The target is an Immunity 22 family protein from Gammaproteobacteria, or possibly one domain of it. The site is a patch of helices, strands and loops where many acidic side chains sit among aromatic ones. The binder is a 114-residue nanobody, numbered sequentially along its chain.

Target sequence: MIQCNSLTDLINLSIDKGDDLNCWIYTNISTWNNSPSSAKFFFIDEDEVYDMADDEVYETENGGYLPLTLRELDLYPWFESGTLVGVIENASITQAPGQNEVDRFIFAANYYREYDDFYDYPDTSA

Starting nanobody: QVQLVESGGGLVQVGGSLRLSCVVSGSISSLQEVGWYRQAPGKRREMVADIRSGDRISYAGSVKGRFTISRDNAKKTSYLQMNNVKPEDTGVYYCRLMNGGEYWGQGTQVTVSS

The two are predicted to dock like this:
């Protein structure tokens, strides 16, 4: 499990390793929706969770399982790690992003979650 | 509202075959990640097969070579073809959708008789 405590950390990790992690990224959806700069992100391999002992996991409200140590965070699946790399690449975001790039990331991520497709940047100046 | 409805479960003899279907309805444009899970009595739900982003398919080791997952995006339907079934395949089979959230069906019972 890997934890990112900021959007910058999330973007940097995704560019560096995101295609190799092959897992889901979890976050508190209410925090993402209301204050994305305050959100924390958890890369959790489901195969590792299902191999954990029964007393090391909890069942979520939707019937899935997560590590018990994360129970109070109210985490939900947000993006698959490879898909988020695609969002970052499509939005032309680079490592060590400035605030304009972070804002563009938030828009691009929300667009993908709503439409199941990447935003079309026809003028490439996003 | 997103709803998942499984069908195709029932009684099957050891070595036999079943095909499970999961129809997704509601306000969703595509099937991003679909999977099949099962729960035997007294155990927690376990992954059987899934189709991940980029059409990457994974199987539990206990079903590899015997089960096949597929989907039809036009019909918003996921399938689990179960061949050469064994007694340990007995359980409730659930379909799962991951698409900015986690959605589960109510399950369909599969019982493998010797």
């Amino acid at each position: 499990m890997i934890q990112c405590n900021s959007l910058t950390d999330l973007i940097n990790l995704s560019i560096d390793k995101g295609d190799d992690l092959n897992c889901w990224i979890y976050t508190n959806i209410s925090t993402w929706n209301n204050s994305p700069s305050s959100a924390k992100f958890f890369f959790i391999d489901e195969d590792e969770v299902y191999d954990m002992a029964d007393d090391e996991v909890y069942e979520t409200e939707n019937g899935g399982y997560l590590p018990l140590t994360l129970r109070e965070l109210d985490l939900y699946p947000w993006f698959e790690s490879g898909t988020l790399v695609g969002v970052i690449e499509n939005a032309s975001i680079t490592q060590a992003p400035g605030q304009n790039e972070v804002d563009r990331f938030i828009f691009a991520a929300n667009y993908y979650r709503e439409y199941d497709d990447f935003y079309d940047y026809p003028d490439t100046s996003a | 509202q997103v709803q998942l409805v499984e069908s195709g479960g029932g009684l099957v003899q050891v070595g036999g075959s079943l095909r499970l279907s999961c129809v997704v309805s509601g306000s969703i444009s595509s099937l991003q990640e679909v999977g099949w899970y099962r729960q035997a009595p007294g155990k927690r739900r376990e992954m059987v097969a899934d189709i991940r982003s980029g059409d990457r398919i994974s199987y539990a080791g206990s079903v590899k070579g015997r089960f096949t997952i597929s989907r039809d995006n036009a019909k918003k339907t996921s399938y689990l073809q179960m061949n050469n079934v064994k007694p340990e395949d007995t359980g409730v089979y659930y379909c799962r959708l991951m698409n900015g959230g986690e959605y589960w069906g109510q399950g369909t019972q599969v019982t493998v008789s010797s």

Every structure here is modelled, and every effect on binding comes from computation rather than experiment. Each round alters the baseline, meaning the best design so far.

Would S30G/G100S/E102T be expected to bind better or worse than the starting design? Much worse, by prediction. In the starting nanobody, CDR1's Ser30 hydrogen-bonds to the target's Asp116, while CDR3's Gly100 and Glu102 use their backbones to bond to the target's Arg113 and Asn62. Glycine removes the Ser30 hydroxyl, a possible cost, but the variant has no reliable pose and the substitutions cannot be judged separately.

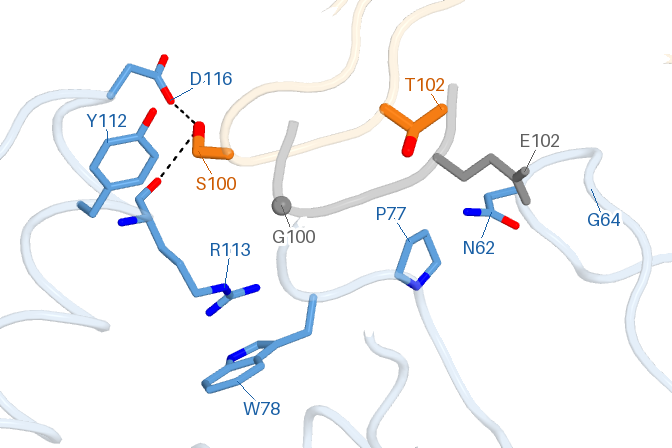
G100S and E102T near the target's Asn62, Pro77 and Arg113, with old side chains in gray, new ones in orange and target residues in blue. Throughout, dashed lines are the polar contacts of just the one model drawn; a bond that most other predictions lack is treated as absent in the text.

Is R52P worth synthesizing for tighter binding? No, it is predicted to bind worse. The nanobody's Arg52, in CDR2, forms a salt bridge with the target's Asp47. Proline cannot supply that charge and also constrains the backbone. Either could matter, though the variant's placement is too uncertain to tell.

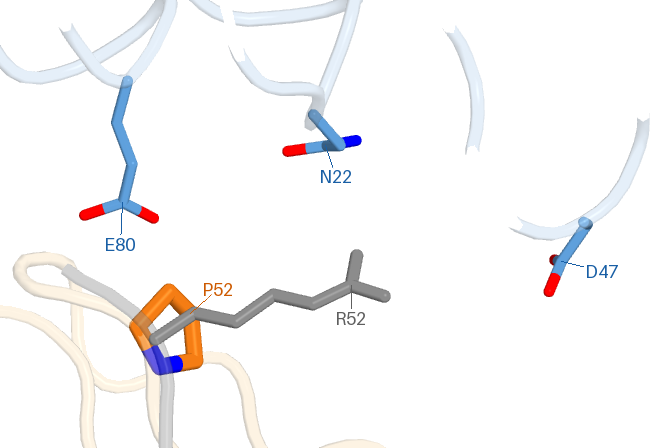
R52P with the target's Asn22, Asp47 and Glu80.

Does R56N gain or lose predicted affinity? It loses affinity. Arg56, also in CDR2, lies against the target's Asn22 and hydrogen-bonds to it. The shorter asparagine may not reach, but again the model settles on no trustworthy pose. The starting design remains the baseline.

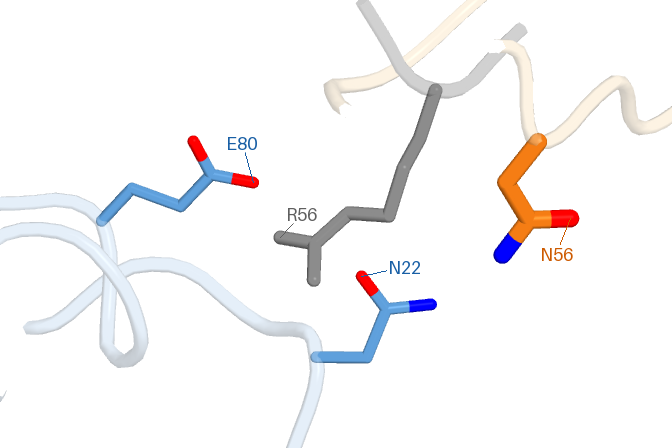
R56N with the target's Asn22 and Glu80.

Does E33Q/G100S compromise recognition of the target? No, predicted recognition improves greatly. CDR1's Glu33 hydrogen-bonds to the target's Trp24 but sits close to the target's Glu46, placing like charges together. Gln33 is similar in size, neutral, and bonds to both. Ser100 only brushes the area around the target's Arg113, and framework Arg45 gains a salt bridge to the target's Glu59. Turning repulsion into a hydrogen bond is a plausible explanation, although neither substitution is tested alone. Both enter the baseline.

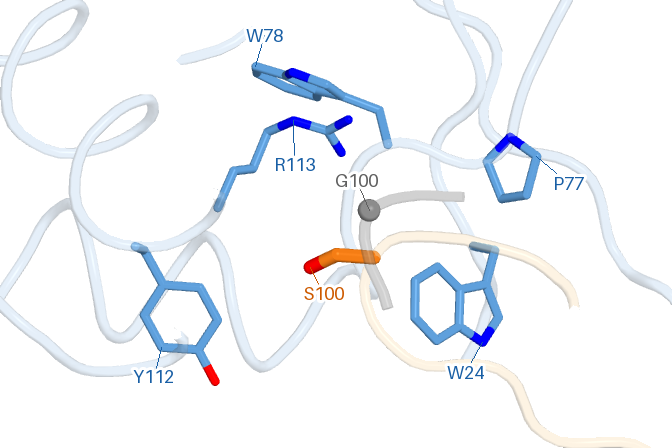
G100S with the target's Trp24, Pro77, Trp78 and Arg113.

What happens to binding with Q33E/R52H/R56K? It is predicted to get much weaker. The restored Glu33 loses the bond to the target's Glu46 and lies near another acid, the target's Glu80. His52 rests on the target's Asn22 instead of pairing with Asp47, while Lys56 trades Asn22 for the backbone of the target's Asp19. Together the changes make the nanobody more negative, which probably suits this acidic surface poorly.

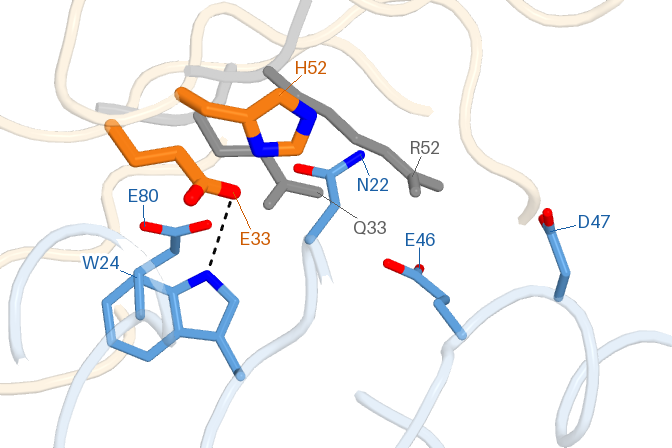
Q33E and R52H with the target's Trp24, Glu46, Asp47 and Glu80.

Would E102Q be expected to bind better or worse than the baseline? Far worse, in the model. CDR3's Glu102 makes only glancing contact in the baseline, whereas Gln102 hydrogen-bonds to the target's Asn62 and sits against Pro77. Elsewhere, some contacts form, but the nanobody's Ser29 and Gln33 lose their bonds to the target's Asp116 and Trp24. The contacts do not fully explain so large a drop, but evidently removing an acid is no guarantee of improvement.

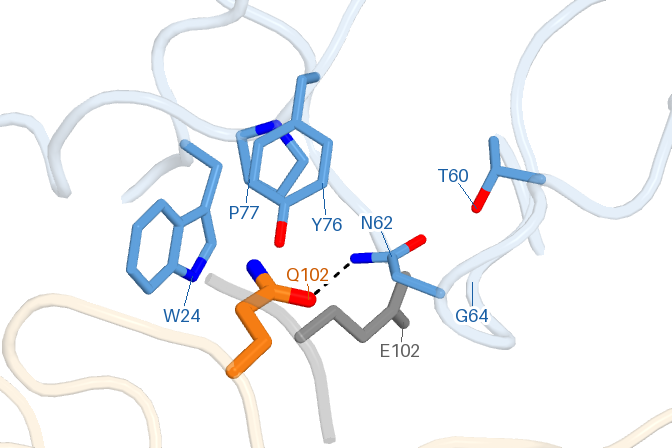
E102Q with the target's Asn62, Tyr76 and Pro77.

Is M98I/S100N/G101S worth making? No, its predicted binding is much worse. Within CDR3, Ile98 covers the target's Trp24 and Pro77 as Met98 does, Asn100 adds hydrogen bonds to the target's Arg113, and Ser101 stays as peripheral as Gly101. Nothing there accounts for the loss. A branched side chain and one less glycine might strain the loop, but that is conjecture.

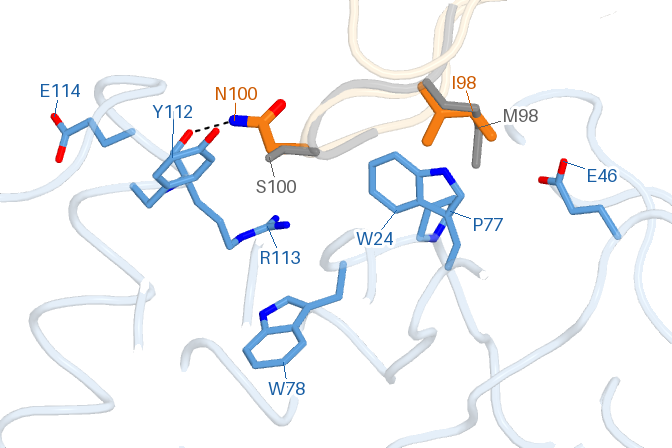
S100N and M98I with the target's Trp24, Pro77 and Arg113.

Does R52L gain or lose affinity in the model? It loses a great deal. The salt bridge from Arg52 to the target's Asp47 disappears, and leucine merely grazes the target's Asn22. Leucine is much gentler on a backbone than proline, so this round points more directly to the value of arginine's long, charged side chain.

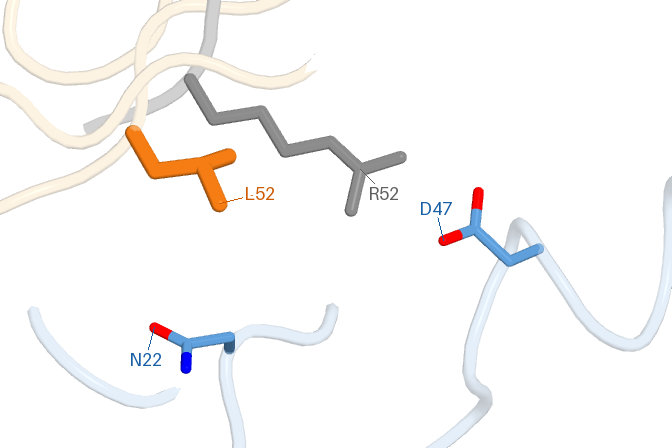
R52L with the target's Asn22 and Asp47.

Does E102H compromise recognition? Yes, predicted recognition suffers. Where Glu102 hardly engages, the histidine ring nestles against the target's Trp24, Tyr76 and Pro77 and bonds to the Pro77 backbone. However, framework Arg45 loses its bonds to the target's Gly63 and Tyr65, and Ser29 again lets go of the target's Asp116. As with glutamine, a closer fit at position 102 may come at the expense of contacts elsewhere.

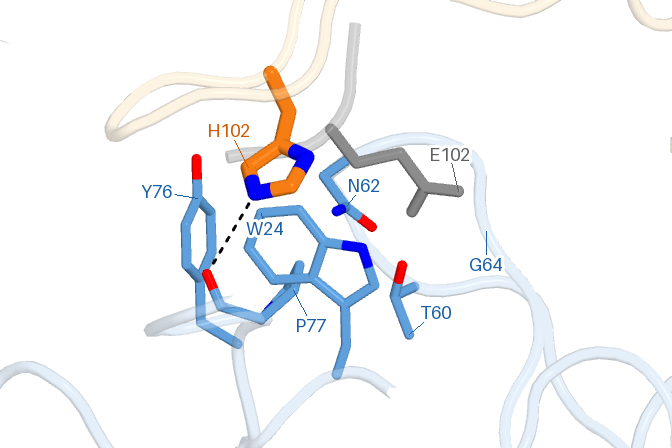
E102H with the target's Trp24, Tyr76 and Pro77.

What happens if we go with N99V? Computed binding gets weaker. CDR3's Asn99 lightly touches the target's Trp24 and Asp116, and it hydrogen-bonds to Asp116 in the starting design. Valine keeps only the faint Trp24 contact, and the nanobody's Arg45 loses its backbone bond to the target's Tyr65. A polar side chain seems the better neighbor for that aspartate.

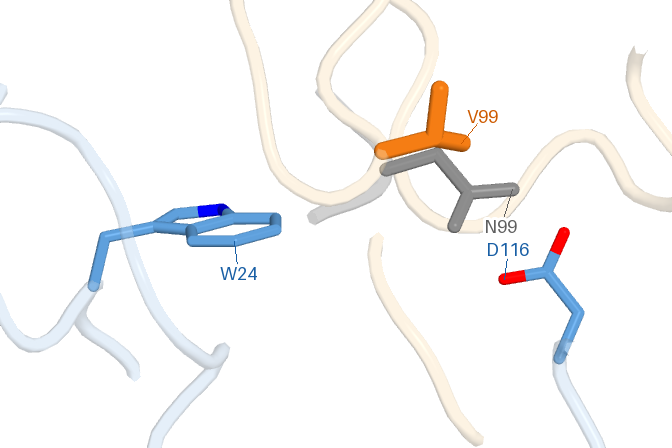
N99V with the target's Trp24 and Asp116.

Would R52D bind better or worse than the baseline? Worse, according to the prediction. Aspartate gives up the salt bridge to the target's Asp47 and puts a negative charge near the target's Glu80. The penalty is smaller than leucine's, so charge alone does not order these variants. What every replacement for Arg52 shares is the inability to keep that bridge.

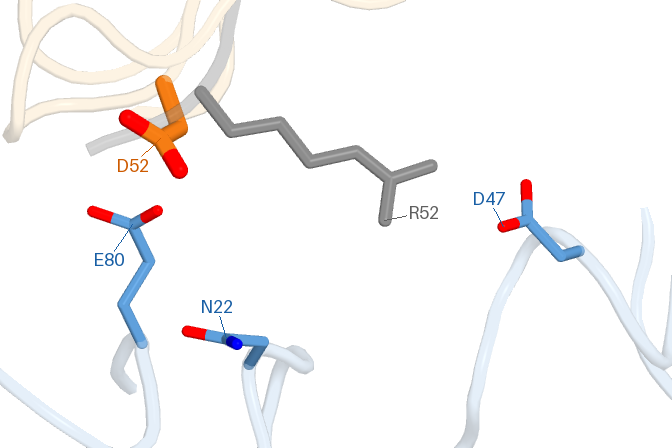
R52D with the target's Asn22, Asp47 and Glu80.

Is S53T worth synthesizing? Yes, likely so, as it is predicted to bind better. CDR2's Ser53 hydrogen-bonds to the target's Glu80, while Thr53 is modelled pressing against that residue. Threonine retains a hydroxyl and adds a methyl group, which may give a snugger fit in this design. S53T joins the baseline.

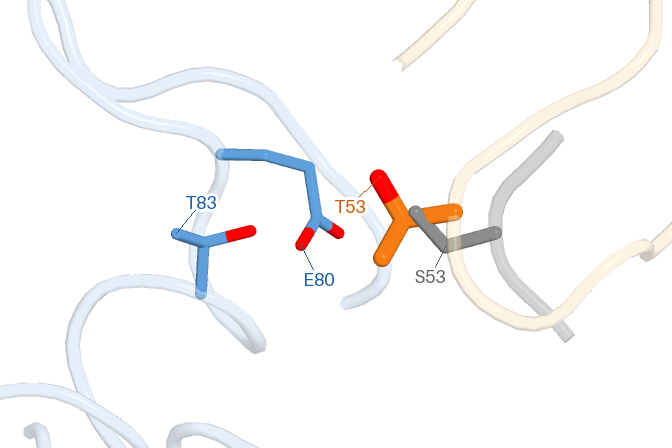
S53T with the target's Glu80 and Thr83.

Does Q32H/S100I gain or lose predicted affinity? It loses heavily. CDR1's Gln32 rests on the target's Trp24 and bonds to Thr83, and histidine does neither. Ile100 leans on the target's Arg113 and Asp116 but lacks the backbone bond to Arg113 that Ser100 makes in this baseline. The nanobody shifts, and its Gln33 loses its bonds to the target's Trp24 and Glu46. The added bulk may be displacing it, though either substitution could be responsible.

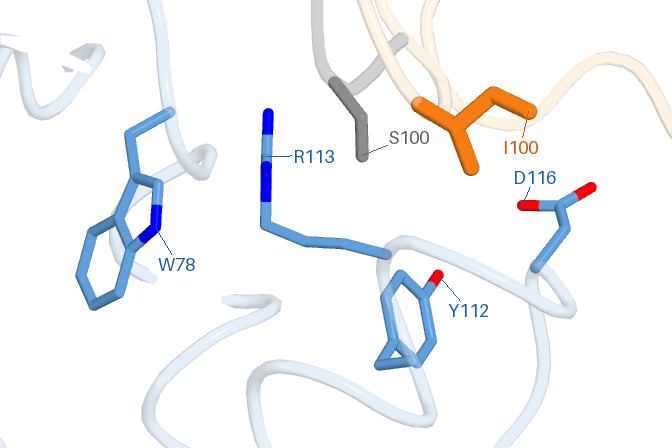
S100I with the target's Trp78, Arg113 and Asp116.

Does R96Q/S100N/Y103F compromise recognition? Yes, the model predicts poorer recognition. CDR3's Arg96 forms a salt bridge with the target's Glu46, which Gln96 scarcely reaches. Asn100 touches the target's Arg113 without Ser100's backbone bond, and Phe103 loses Tyr103's light contact with the target's Tyr76. The missing bridge is a reasonable suspect, especially as the nanobody's Glu102 now lies near that same acid, but it is not isolated here.

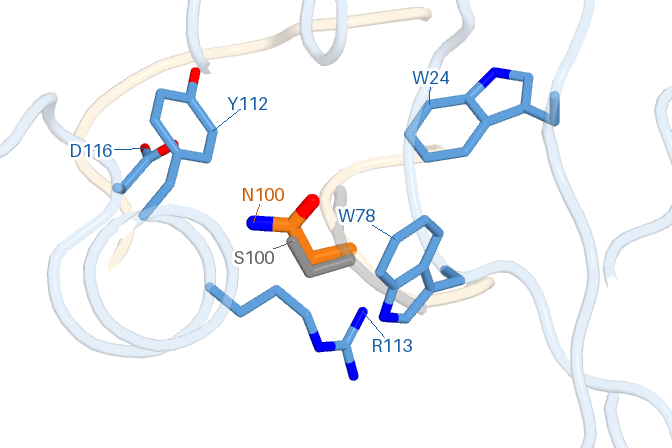
S100N with the target's Trp24, Arg113 and Asp116.

What happens to binding with Q32Y/Q33F? It is expected to weaken sharply. The nanobody's glutamines hydrogen-bond to the target's Thr83, Trp24 and Glu46. Phe33 lies against Trp24 but has no polar group, and Tyr32 only skims Trp24 and Thr83. Despite the target's aromatic ring, this spot appears to favor hydrogen-bonding amides over more rings.

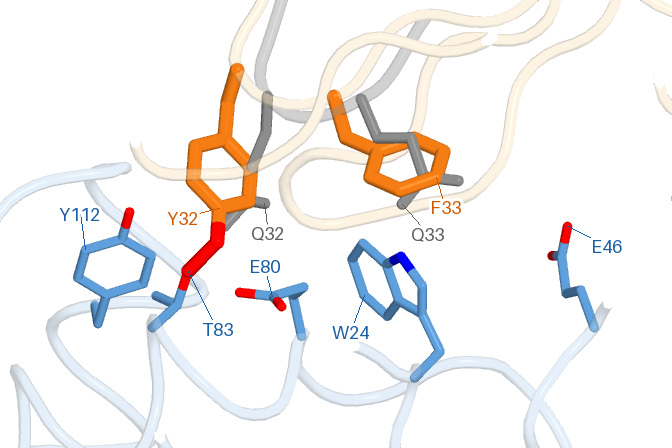
Q32Y and Q33F with the target's Trp24, Glu46 and Thr83.

Would S29Y/S30R/S58K be expected to bind better or worse than the baseline? Better, by prediction. Both CDR1 serines concentrate on the target's Asp116. Tyr29 keeps a backbone bond there and extends onto the target's Tyr115, while Arg30 bonds to the target's Tyr112 and the Asp116 backbone. In CDR2, Ser58 has no lasting contact, but Lys58 forms a salt bridge with the target's Asp47. Broader coverage and added positive charge could both contribute, and all three substitutions are carried forward.

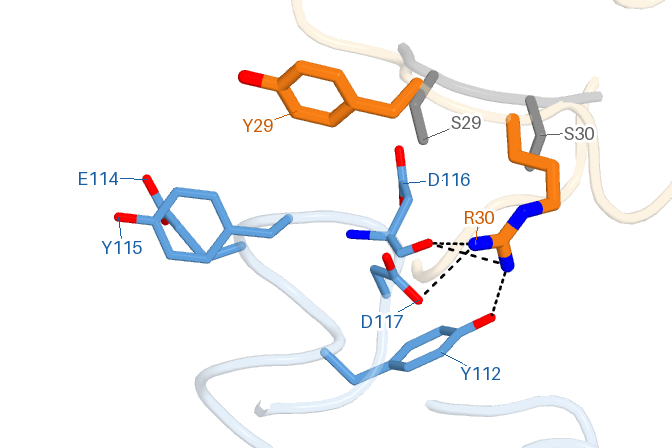
S29Y and S30R with the target's Tyr112, Tyr115 and Asp116.

Is T53S worth making? Probably not, since predicted binding is about the same. Both side chains hydrogen-bond to the target's Glu80 and sit against it. The nanobody's Lys58 loses some close contact with the target's Asp47, with no apparent cost. Threonine's earlier advantage may therefore depend on the surrounding design. The baseline keeps Thr53.

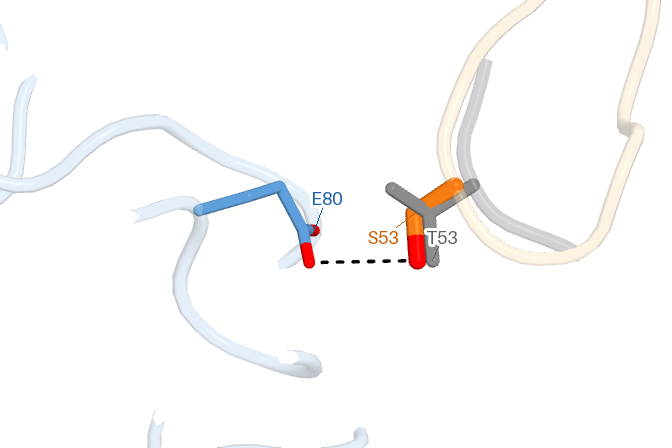
T53S with the target's Glu80.

The best design overall carries S29Y/S30R/E33Q/S53T/S58K/G100S. It is predicted to bind far better than the starting nanobody, and its interface is modelled with confidence.

Its sequence: QVQLVESGGGLVQVGGSLRLSCVVSGSIYRLQQVGWYRQAPGKRREMVADIRTGDRIKYAGSVKGRFTISRDNAKKTSYLQMNNVKPEDTGVYYCRLMNSGEYWGQGTQVTVSS

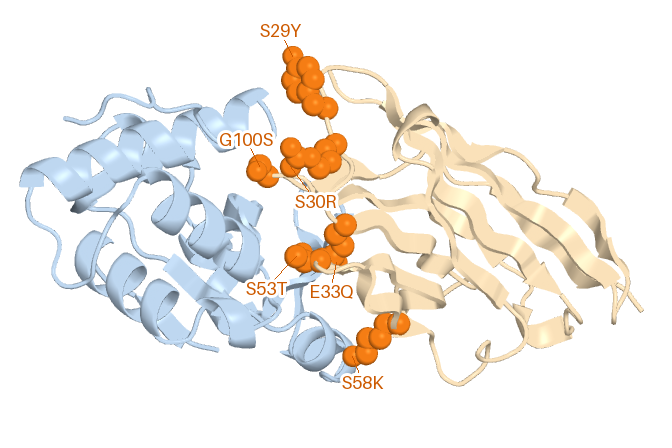
The final complex, with the target in pale blue, the nanobody in pale orange and side chains that differ from the start as orange spheres.

So what does this target want from a binder? The predictions favor long, positive side chains facing its acids. The nanobody's Arg52 has the strongest support, pairing with the target's Asp47 alongside Lys58, while Arg96 pairs with the target's Glu46. Framework Arg44 and Arg45 also bridge to the target's Asp54 and Glu59, though neither is varied here.

Around the target's Trp24, the favored design has glutamines at 32 and 33, with Met98 providing nonpolar contact. Elsewhere it uses a small hydroxyl side chain at 53 for the target's Glu80, Arg56 for Asn22, and Asn99 for Asp116. Tyr29 and Arg30 spread over the target's Tyr112, Tyr115 and Asp116, though their support comes only from a combined change.

The predictions argue against replacing Arg52, putting an acid at 33, or placing rings at 32 and 33. They also favor leaving Glu102 alone and, more tentatively, keeping position 100 small. In these models, a new local contact is worth little if the rest of the interface loosens as it forms.